The target was the TonB C-terminal domain-containing protein of Marinobacter lutaoensis: MSYHDQLALRIAEVMARQPLPGVRQLKEVRRIRLELYLMANGTLTRARVMTSSGIESMDSAAYRAALAASPYPEPPGGKKGKGGEERFEVDVEVTPRSATGVRG

The starting design was a 91-residue minibinder: MSERSKAFRRLRERIAELENSESFLKLEKSKNKEEKEKFKEEIIEDLEKLKKVAKDENKERIRNQIKLIKVTDDLQFIVDILAAIIIFLED

Predicted complex (target, then binder):
Amino acid sequence: MSYHDQLALRIAEVMARQPLPGVRQLKEVRRIRLELYLMANGTLTRARVMTSSGIESMDSAAYRAALAASPYPEPPGGKKGKGGEERFEVDVEVTPRSATGVRG
Amino acid sequence: MSERSKAFRRLRERIAELENSESFLKLEKSKNKEEKEKFKEEIIEDLEKLKKVAKDENKERIRNQIKLIKVTDDLQFIVDILAAIIIFLED
């Protein structure tokens, strides 16, 4: 699993535990692209929504999940100028749940 | 009546007040640095109290978030940090 996949998985796991208002009314998959700055020890120091999903509450939920998921696994390569931050871009997807009436 | 549960509930209430507050929006857009620093100091005091009663596994995470609050002048970021603390305390 790539490091980018590990970041995305970490954020998705946090989001899965949170209620998302309006997710049941989604008609299509929504994507949020996040910019993350990580220290060598995996601590998140800064984050930003780069590309909105078009739904502010989903953007906010993804952003807050990214903040809550810190610390992340340590970035490969270890050091970026000793004490520097490394920048990553991560896509977070929110899938419609309107088709989930599977119970009888 | 747990001290941890009371501190957690107080933090939730604080976040709700801030996100629904016109006075917070005015403060965020204000050029008054002293008011902003006083706001930050109040938040940090609340988080230090929460850290005292938090599980040991969460104390380091709270400490790291306080460090971010101390160096930012973005008040919305501070509110987002508070919400993130609630999220990881519920894990």

The site centred on a target helix bearing Ser60, Tyr63, Arg64, Leu67 and Ala68, flanked by Arg10, Val14, Arg17 and Gln18, by Thr43 to Thr45, and by Ser70 and Pro71. The binder met it mainly through helices 4 and 5. All structures and effects were computational predictions, assessed at the interface rather than measured. Each mutant was made from the reference, the best design so far.

## Mutant 1

Arg61His + Ala84Phe + Phe88Asp produced far weaker predicted binding. Binder Arg61, in helix 4, had hydrogen-bonded to the backbone of target Ala68, while Ala84, in helix 5, lay against target Leu67 and Ala68 and Phe88 grazed Ala68. The mutant could not be placed reliably. Crowding at 84 or charge beside a nonpolar patch were plausible, untested causes.

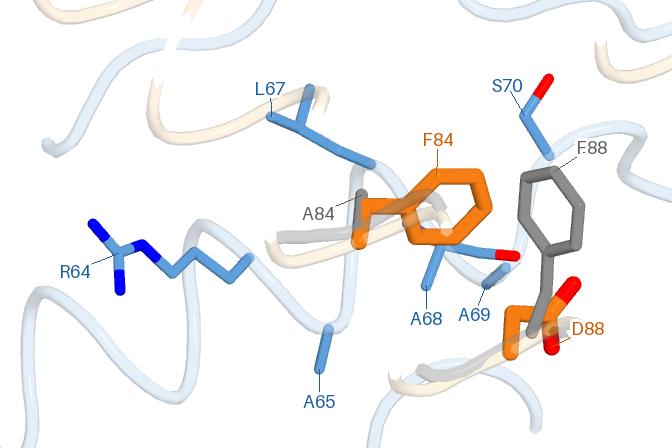
Ala84Phe and Phe88Asp, overlaid on the reference pose near target Leu67 and Ala68, with old side chains gray, new ones orange and target residues blue. Dashes in these pictures mark polar contacts in a single prediction; the text counts only contacts that most of the models share.

## Mutant 2

When Arg61Lys was introduced, predicted binding declined. Arginine had made its backbone hydrogen bond despite the like charge of target Arg10; lysine lost that bond and lay near target Arg17. The binder shifted, gaining some packing but breaking the salt bridge from its Asp80 to target Arg64. Keeping the charge evidently did not suffice.

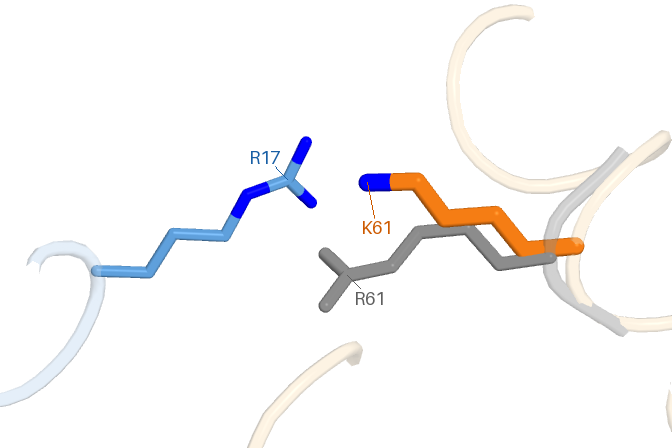
Arg61Lys near target Arg17, with the old binder overlaid on the new pose.

## Mutant 3

Glu19Gln loosened the binder's modelled hold. From helix 1, the glutamate had formed a second salt bridge to target Arg64, whereas glutamine found no lasting partner. The bridge from binder Asp80 went too. Since the side chains are similar in size, the missing charge was the likely cause.

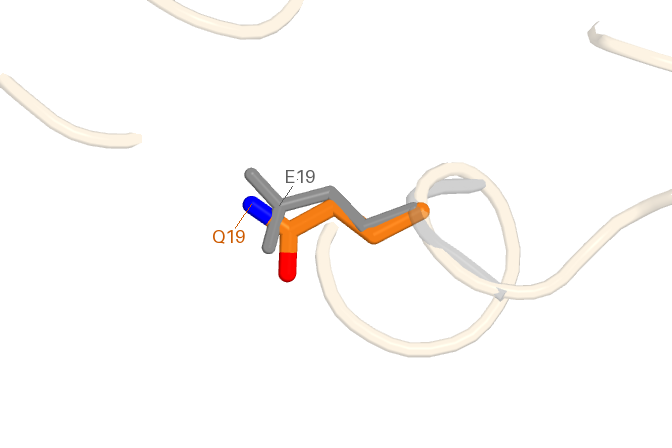
Glu19Gln, with the old binder overlaid on the new pose and no target residue close enough to draw.

## Mutant 4

The predicted effect of Leu68Ile on binding was negative. This helix 4 side chain moved from target Thr45 to Thr43. Contacts appeared elsewhere, but binder Glu19 lost its salt bridge, and Ala83 and Ala84 some packing. The isomer's different shape may have altered how the helices settled.

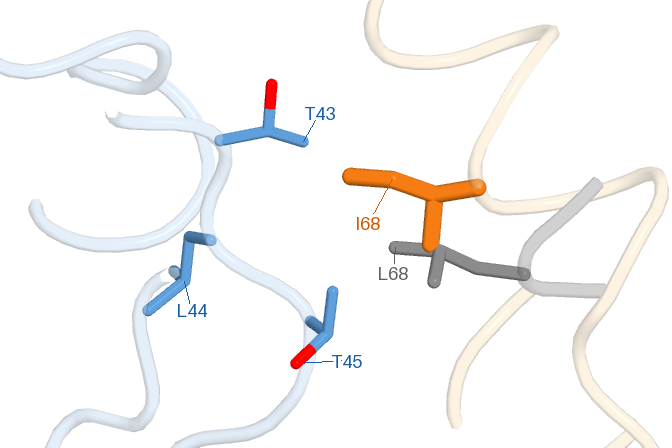
Leu68Ile beside target Thr43, Leu44 and Thr45.

## Mutant 5

Predicted binding for Leu68Val seemed level with the reference. The shorter valine only brushed target Thr43, Leu44 and Thr45. The binder shifted, losing its Arg61 hydrogen bond and Asp80 salt bridge, while its Phe77 reached target Thr45 and Arg46 and Asp80 hydrogen-bonded to target Tyr63. These gains may have compensated, though the contacts did not explain why valine fared better than isoleucine. Leucine stayed.

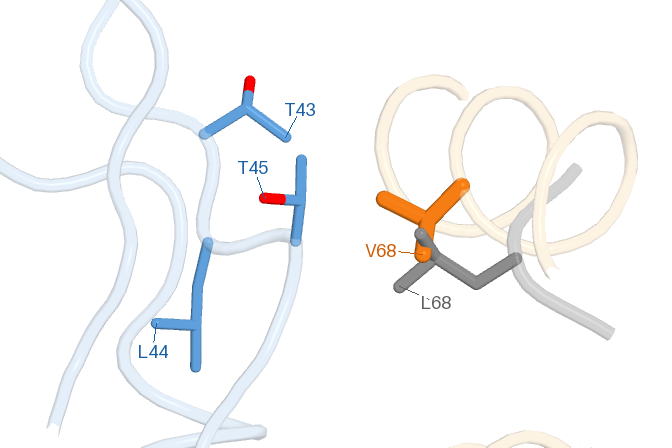
Leu68Val beside target Thr43, Leu44 and Thr45.

## Mutant 6

Ala83Gly gave weaker predicted binding. The alanine's methyl group, in helix 5, had rested against target Arg64; glycine left only a faint contact, and despite gains elsewhere the Asp80 salt bridge disappeared. The methyl probably helped position the arginine, and glycine also tends to destabilize helices.

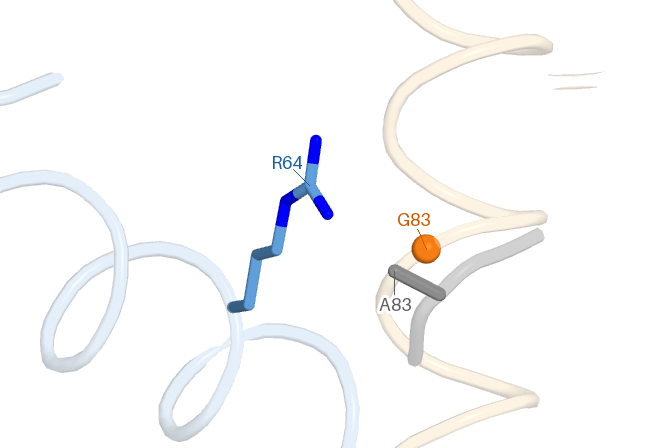
Ala83Gly beside target Arg64.

## Mutant 7

With Asp80Tyr + Ile87Val + Phe88His, predicted binding fell sharply. In helix 5, Asp80 had lain against target Tyr63 and paired with Arg64, Ile87 had fitted among target Gln18, Arg64 and Ala68, and Phe88 had been marginal. No dependable pose emerged. Losing both charge and nonpolar bulk around the arginine was a possible explanation.

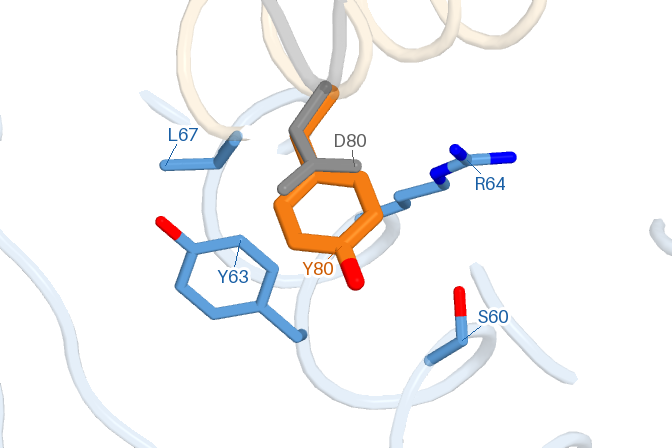
Asp80Tyr, overlaid on the reference pose near target Tyr63, Arg64 and Leu67.

## Mutant 8

Asp91Gln tightened the modelled hold. The binder's last residue gave up a salt bridge to target Arg17 and instead lay against that side chain. An exposed ion pair at a flexible chain end may be worth little, because water competes for both charges. This mutant became the reference.

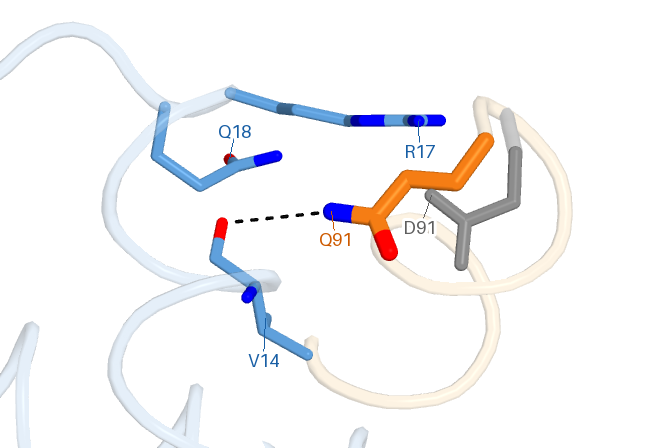
Asp91Gln near target Val14, Arg17 and Gln18.

## Mutant 9

The computed effect of Asn64Gln + Ala84Gln + Phe88Met was strongly negative. Binder Asn64, in helix 4, and Phe88 had only skimmed target Thr43 and Ala68, respectively, and the new arrangement was uncertain. As in mutant 1, a larger residue replaced the closely fitted Ala84, suggesting limited room, although position 88 also changed both times.

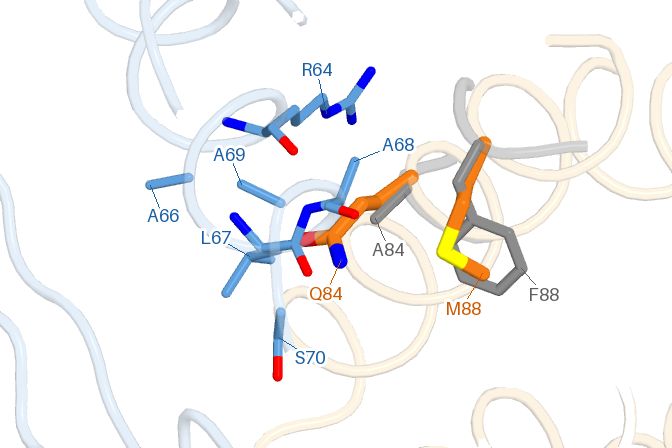
Ala84Gln and Phe88Met, overlaid on the reference pose near target Leu67 and Ala68.

## Mutant 10

Predicted binding for Asn64Ser seemed lower than for the reference. Both asparagine and serine made only glancing contact with target Thr43, so the contacts offered no explanation.

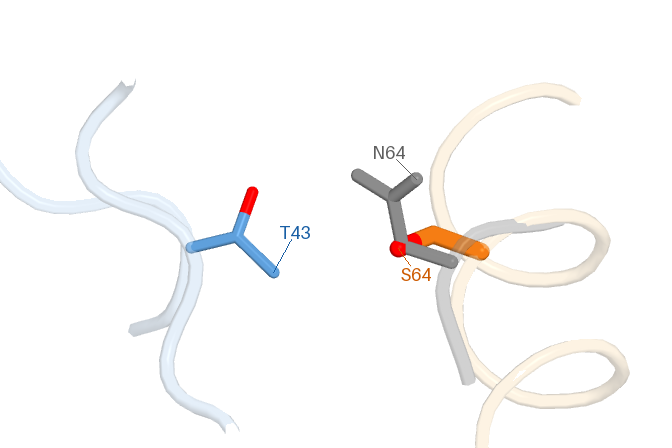
Asn64Ser beside target Thr43.

## Mutant 11

Asp80Trp produced much weaker predicted binding. A small anion between target Tyr63 and Arg64 became a large neutral ring, and no credible pose was found. This single mutation showed the position's sensitivity, whether through lost charge, added bulk or both.

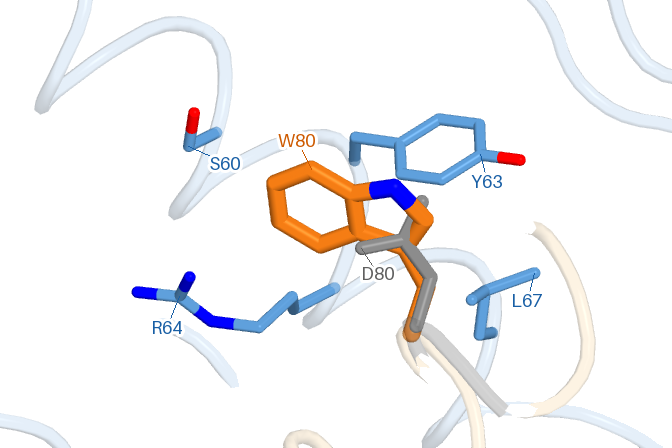
Asp80Trp near target Ser60, Tyr63, Arg64 and Leu67.

## Mutant 12

When Asn64Tyr + Asp80Arg + Ile87Gln was introduced, predicted binding declined steeply. The model could not settle on a complex. A cation at binder position 80 would be expected to repel target Arg64, but the mutant also made the nonpolar contact at 87 polar and added bulk near target Thr43, so the causes were inseparable.

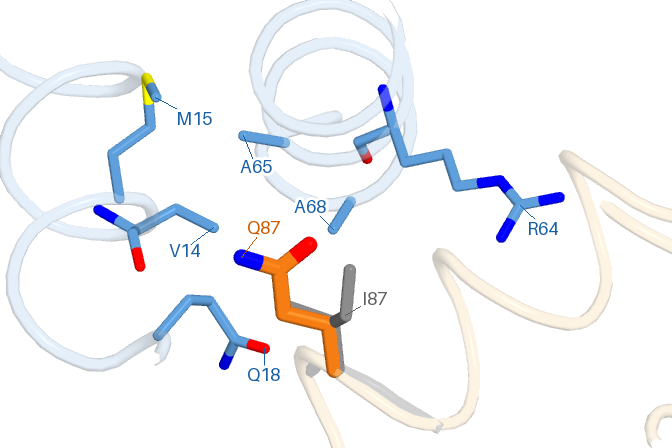
Ile87Gln, overlaid on the reference pose near target Gln18, Arg64 and Ala68.

## Mutant 13

Arg61His + Gln76Asp + Phe77Tyr left the modelled hold looser. In the reference, Arg61 bonded to the backbone of target Ala68 and Ser70; histidine kept the Ser70 bond and merely leaned on Ala68. In helix 5, Asp76 lost glutamine's slight contact with target Arg64, while Tyr77 touched target Tyr63 as well as Leu67. The lost hydrogen bond may have outweighed the added packing.

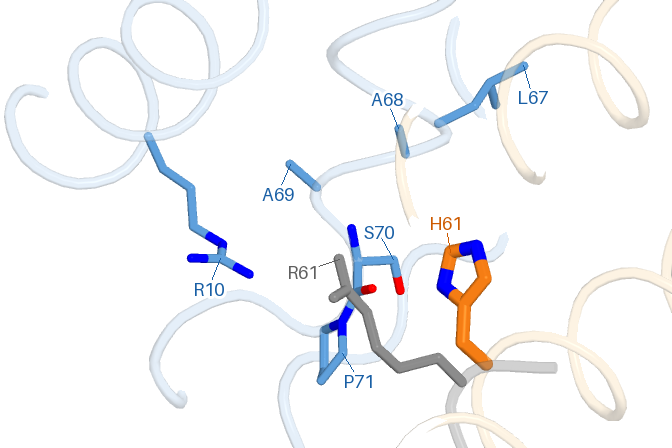
Arg61His near target Arg10, Ala68 and Ser70.

## Mutant 14

The predicted effect of Asn58Asp + Arg61Lys + Phe88Tyr was unfavourable. Binder position 58, in helix 4, stayed clear of the target. Lys61 bonded to the backbone of target Ala68 but not Ser70, and lay near Arg10. Tyr88 settled against target Val14 and Ala68, yet both salt bridges to target Arg64 were lost, probably the greater cost.

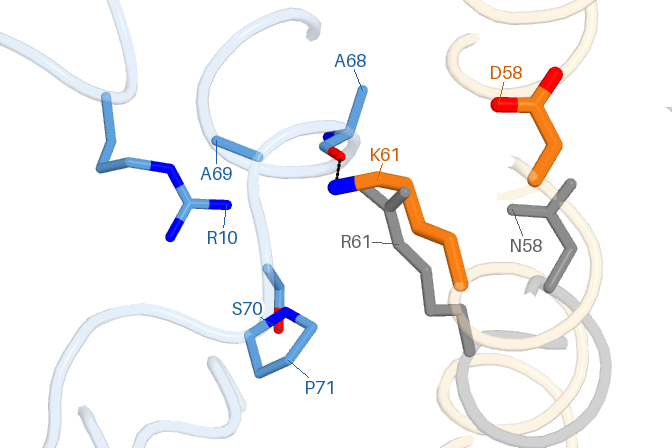
Arg61Lys and Asn58Asp, with target Arg10, Ala68 and Ser70.

## Mutant 15

Predicted binding for Arg12Lys + Asn32Asp + Phe77Ile seemed higher than for the reference. Binder positions 12, in helix 1, and 32, in a loop, made no persistent target contact before or after. Ile77 gave up phenylalanine's contact with target Leu67 and just grazed Tyr63, while binder Asp80 now also nestled against target Arg64. The smaller residue may have let helix 5 seat better, but no mutation was tested alone. All three entered the new reference.

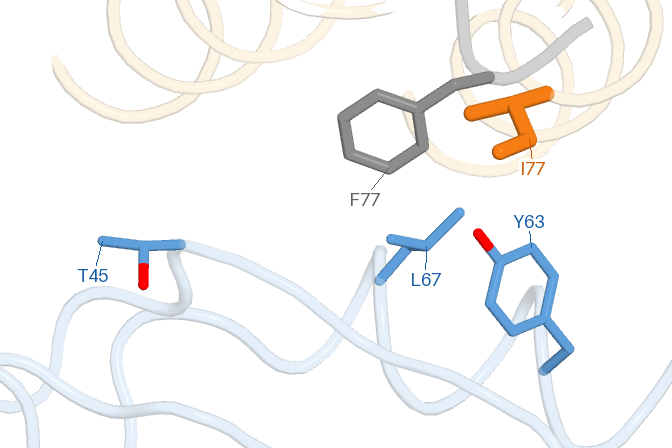
Phe77Ile near target Thr45, Tyr63 and Leu67.

## Mutant 16

Arg61Lys + Ile69Ala + Ile77Phe produced far weaker predicted binding. Lys61 kept both backbone hydrogen bonds, and position 69, in helix 4, remained out of contact. The restored Phe77 pressed against target Thr45, Arg46 and Leu67, but the binder shifted, its Asp80 losing both packing and salt bridge with target Arg64. Again, extra aromatic contact apparently failed to compensate.

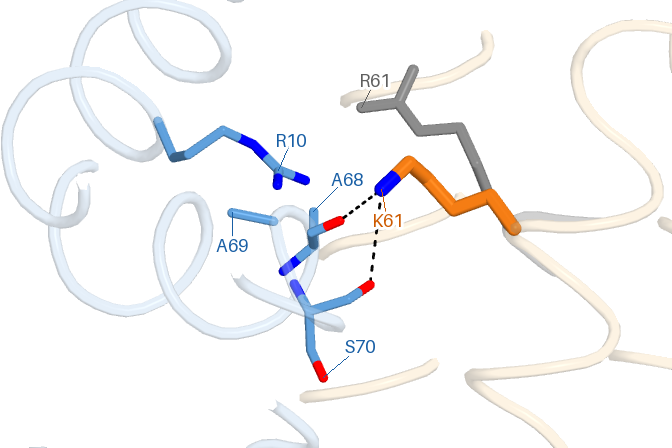
Arg61Lys near target Arg10, Ala68 and Ser70, with the old binder overlaid on the new pose.

## Mutant 17

With Leu68Met + Ile87Gly + Gln91Arg, predicted binding dropped markedly, and no trustworthy pose remained. The mutations altered the contact with target Thr45, removed the side chain fitted among target Gln18, Arg64 and Ala68, and put a positive charge near target Arg17. Any could have contributed.

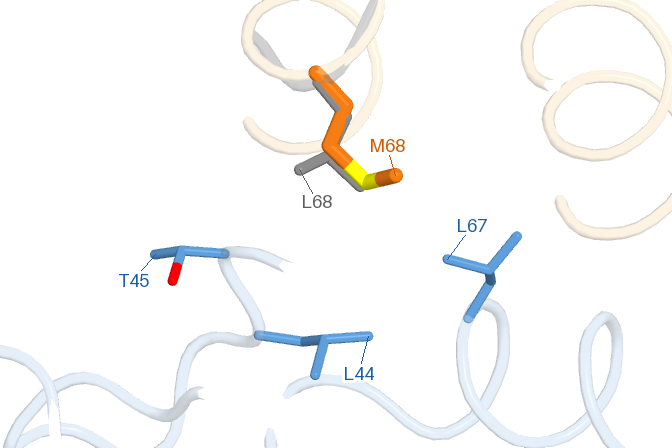
Leu68Met, overlaid on the reference pose near target Leu44, Thr45 and Leu67.

## Mutant 18

Glu19Ser + Leu68Glu + Ile81Leu greatly loosened the modelled hold, leaving the binder's placement unresolved. Serine removed a charged partner of target Arg64, echoing mutant 3, and glutamate replaced the nonpolar contact with target Thr45. These seemed likelier causes than the change at Ile81, in helix 5, which had scarcely met target Leu67.

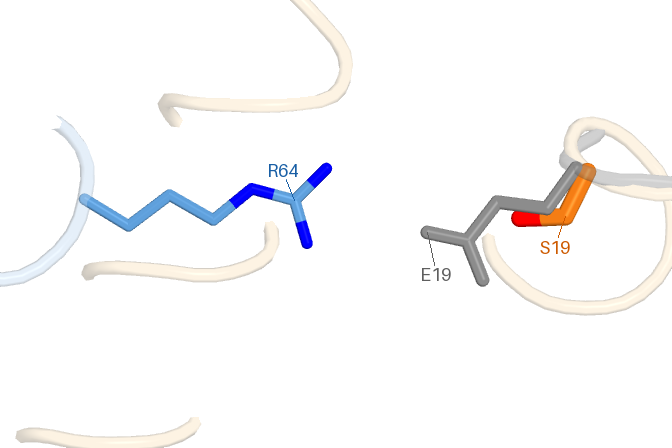
Glu19Ser, overlaid on the reference pose near target Arg64.

## The final design

The best design was mutant 15, carrying Arg12Lys + Asn32Asp + Phe77Ile + Asp91Gln. Its interface was modelled with confidence, and its predicted binding was far better than the starting design's.

Final sequence: MSERSKAFRRLKERIAELENSESFLKLEKSKDKEEKEKFKEEIIEDLEKLKKVAKDENKERIRNQIKLIKVTDDLQIIVDILAAIIIFLEQ

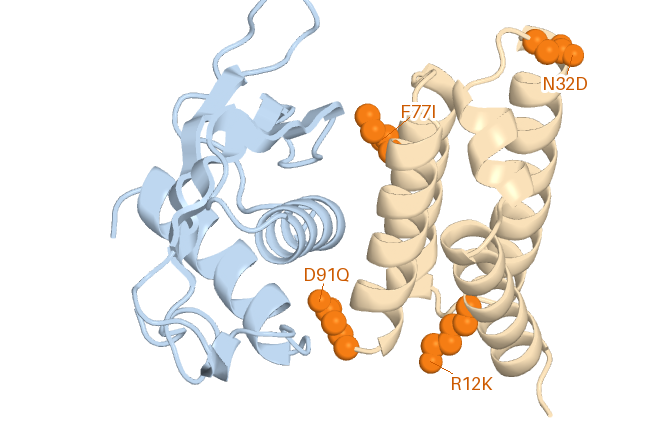
The final complex, with the target pale blue, the binder pale orange and side chains that differ from the start as orange spheres.

## What the target asked of a binder

The predictions favoured surrounding target Arg64 with two acidic binder residues, Glu19 and Asp80, supported by nonpolar contact from Ala83 and Ile87. They favoured Ala84 against target Leu67 and Ala68, although positions 84 and 87 were varied only in combinations. In helix 4, they preferred Arg61, bonded to the backbone of target Ala68 and Ser70, Asn64 beside target Thr43, and leucine at 68 against target Thr45, with valine tolerated. Neutral Gln91 did better than aspartate beside target Arg17, and Ile77 belonged to the best combination.

They disfavoured neutralizing either acid, tryptophan at 80, glycine at 83, lysine at 61, serine at 64 and isoleucine at 68. New aromatic contacts were no guarantee of better predicted binding, particularly when a salt bridge to target Arg64 was lost alongside them.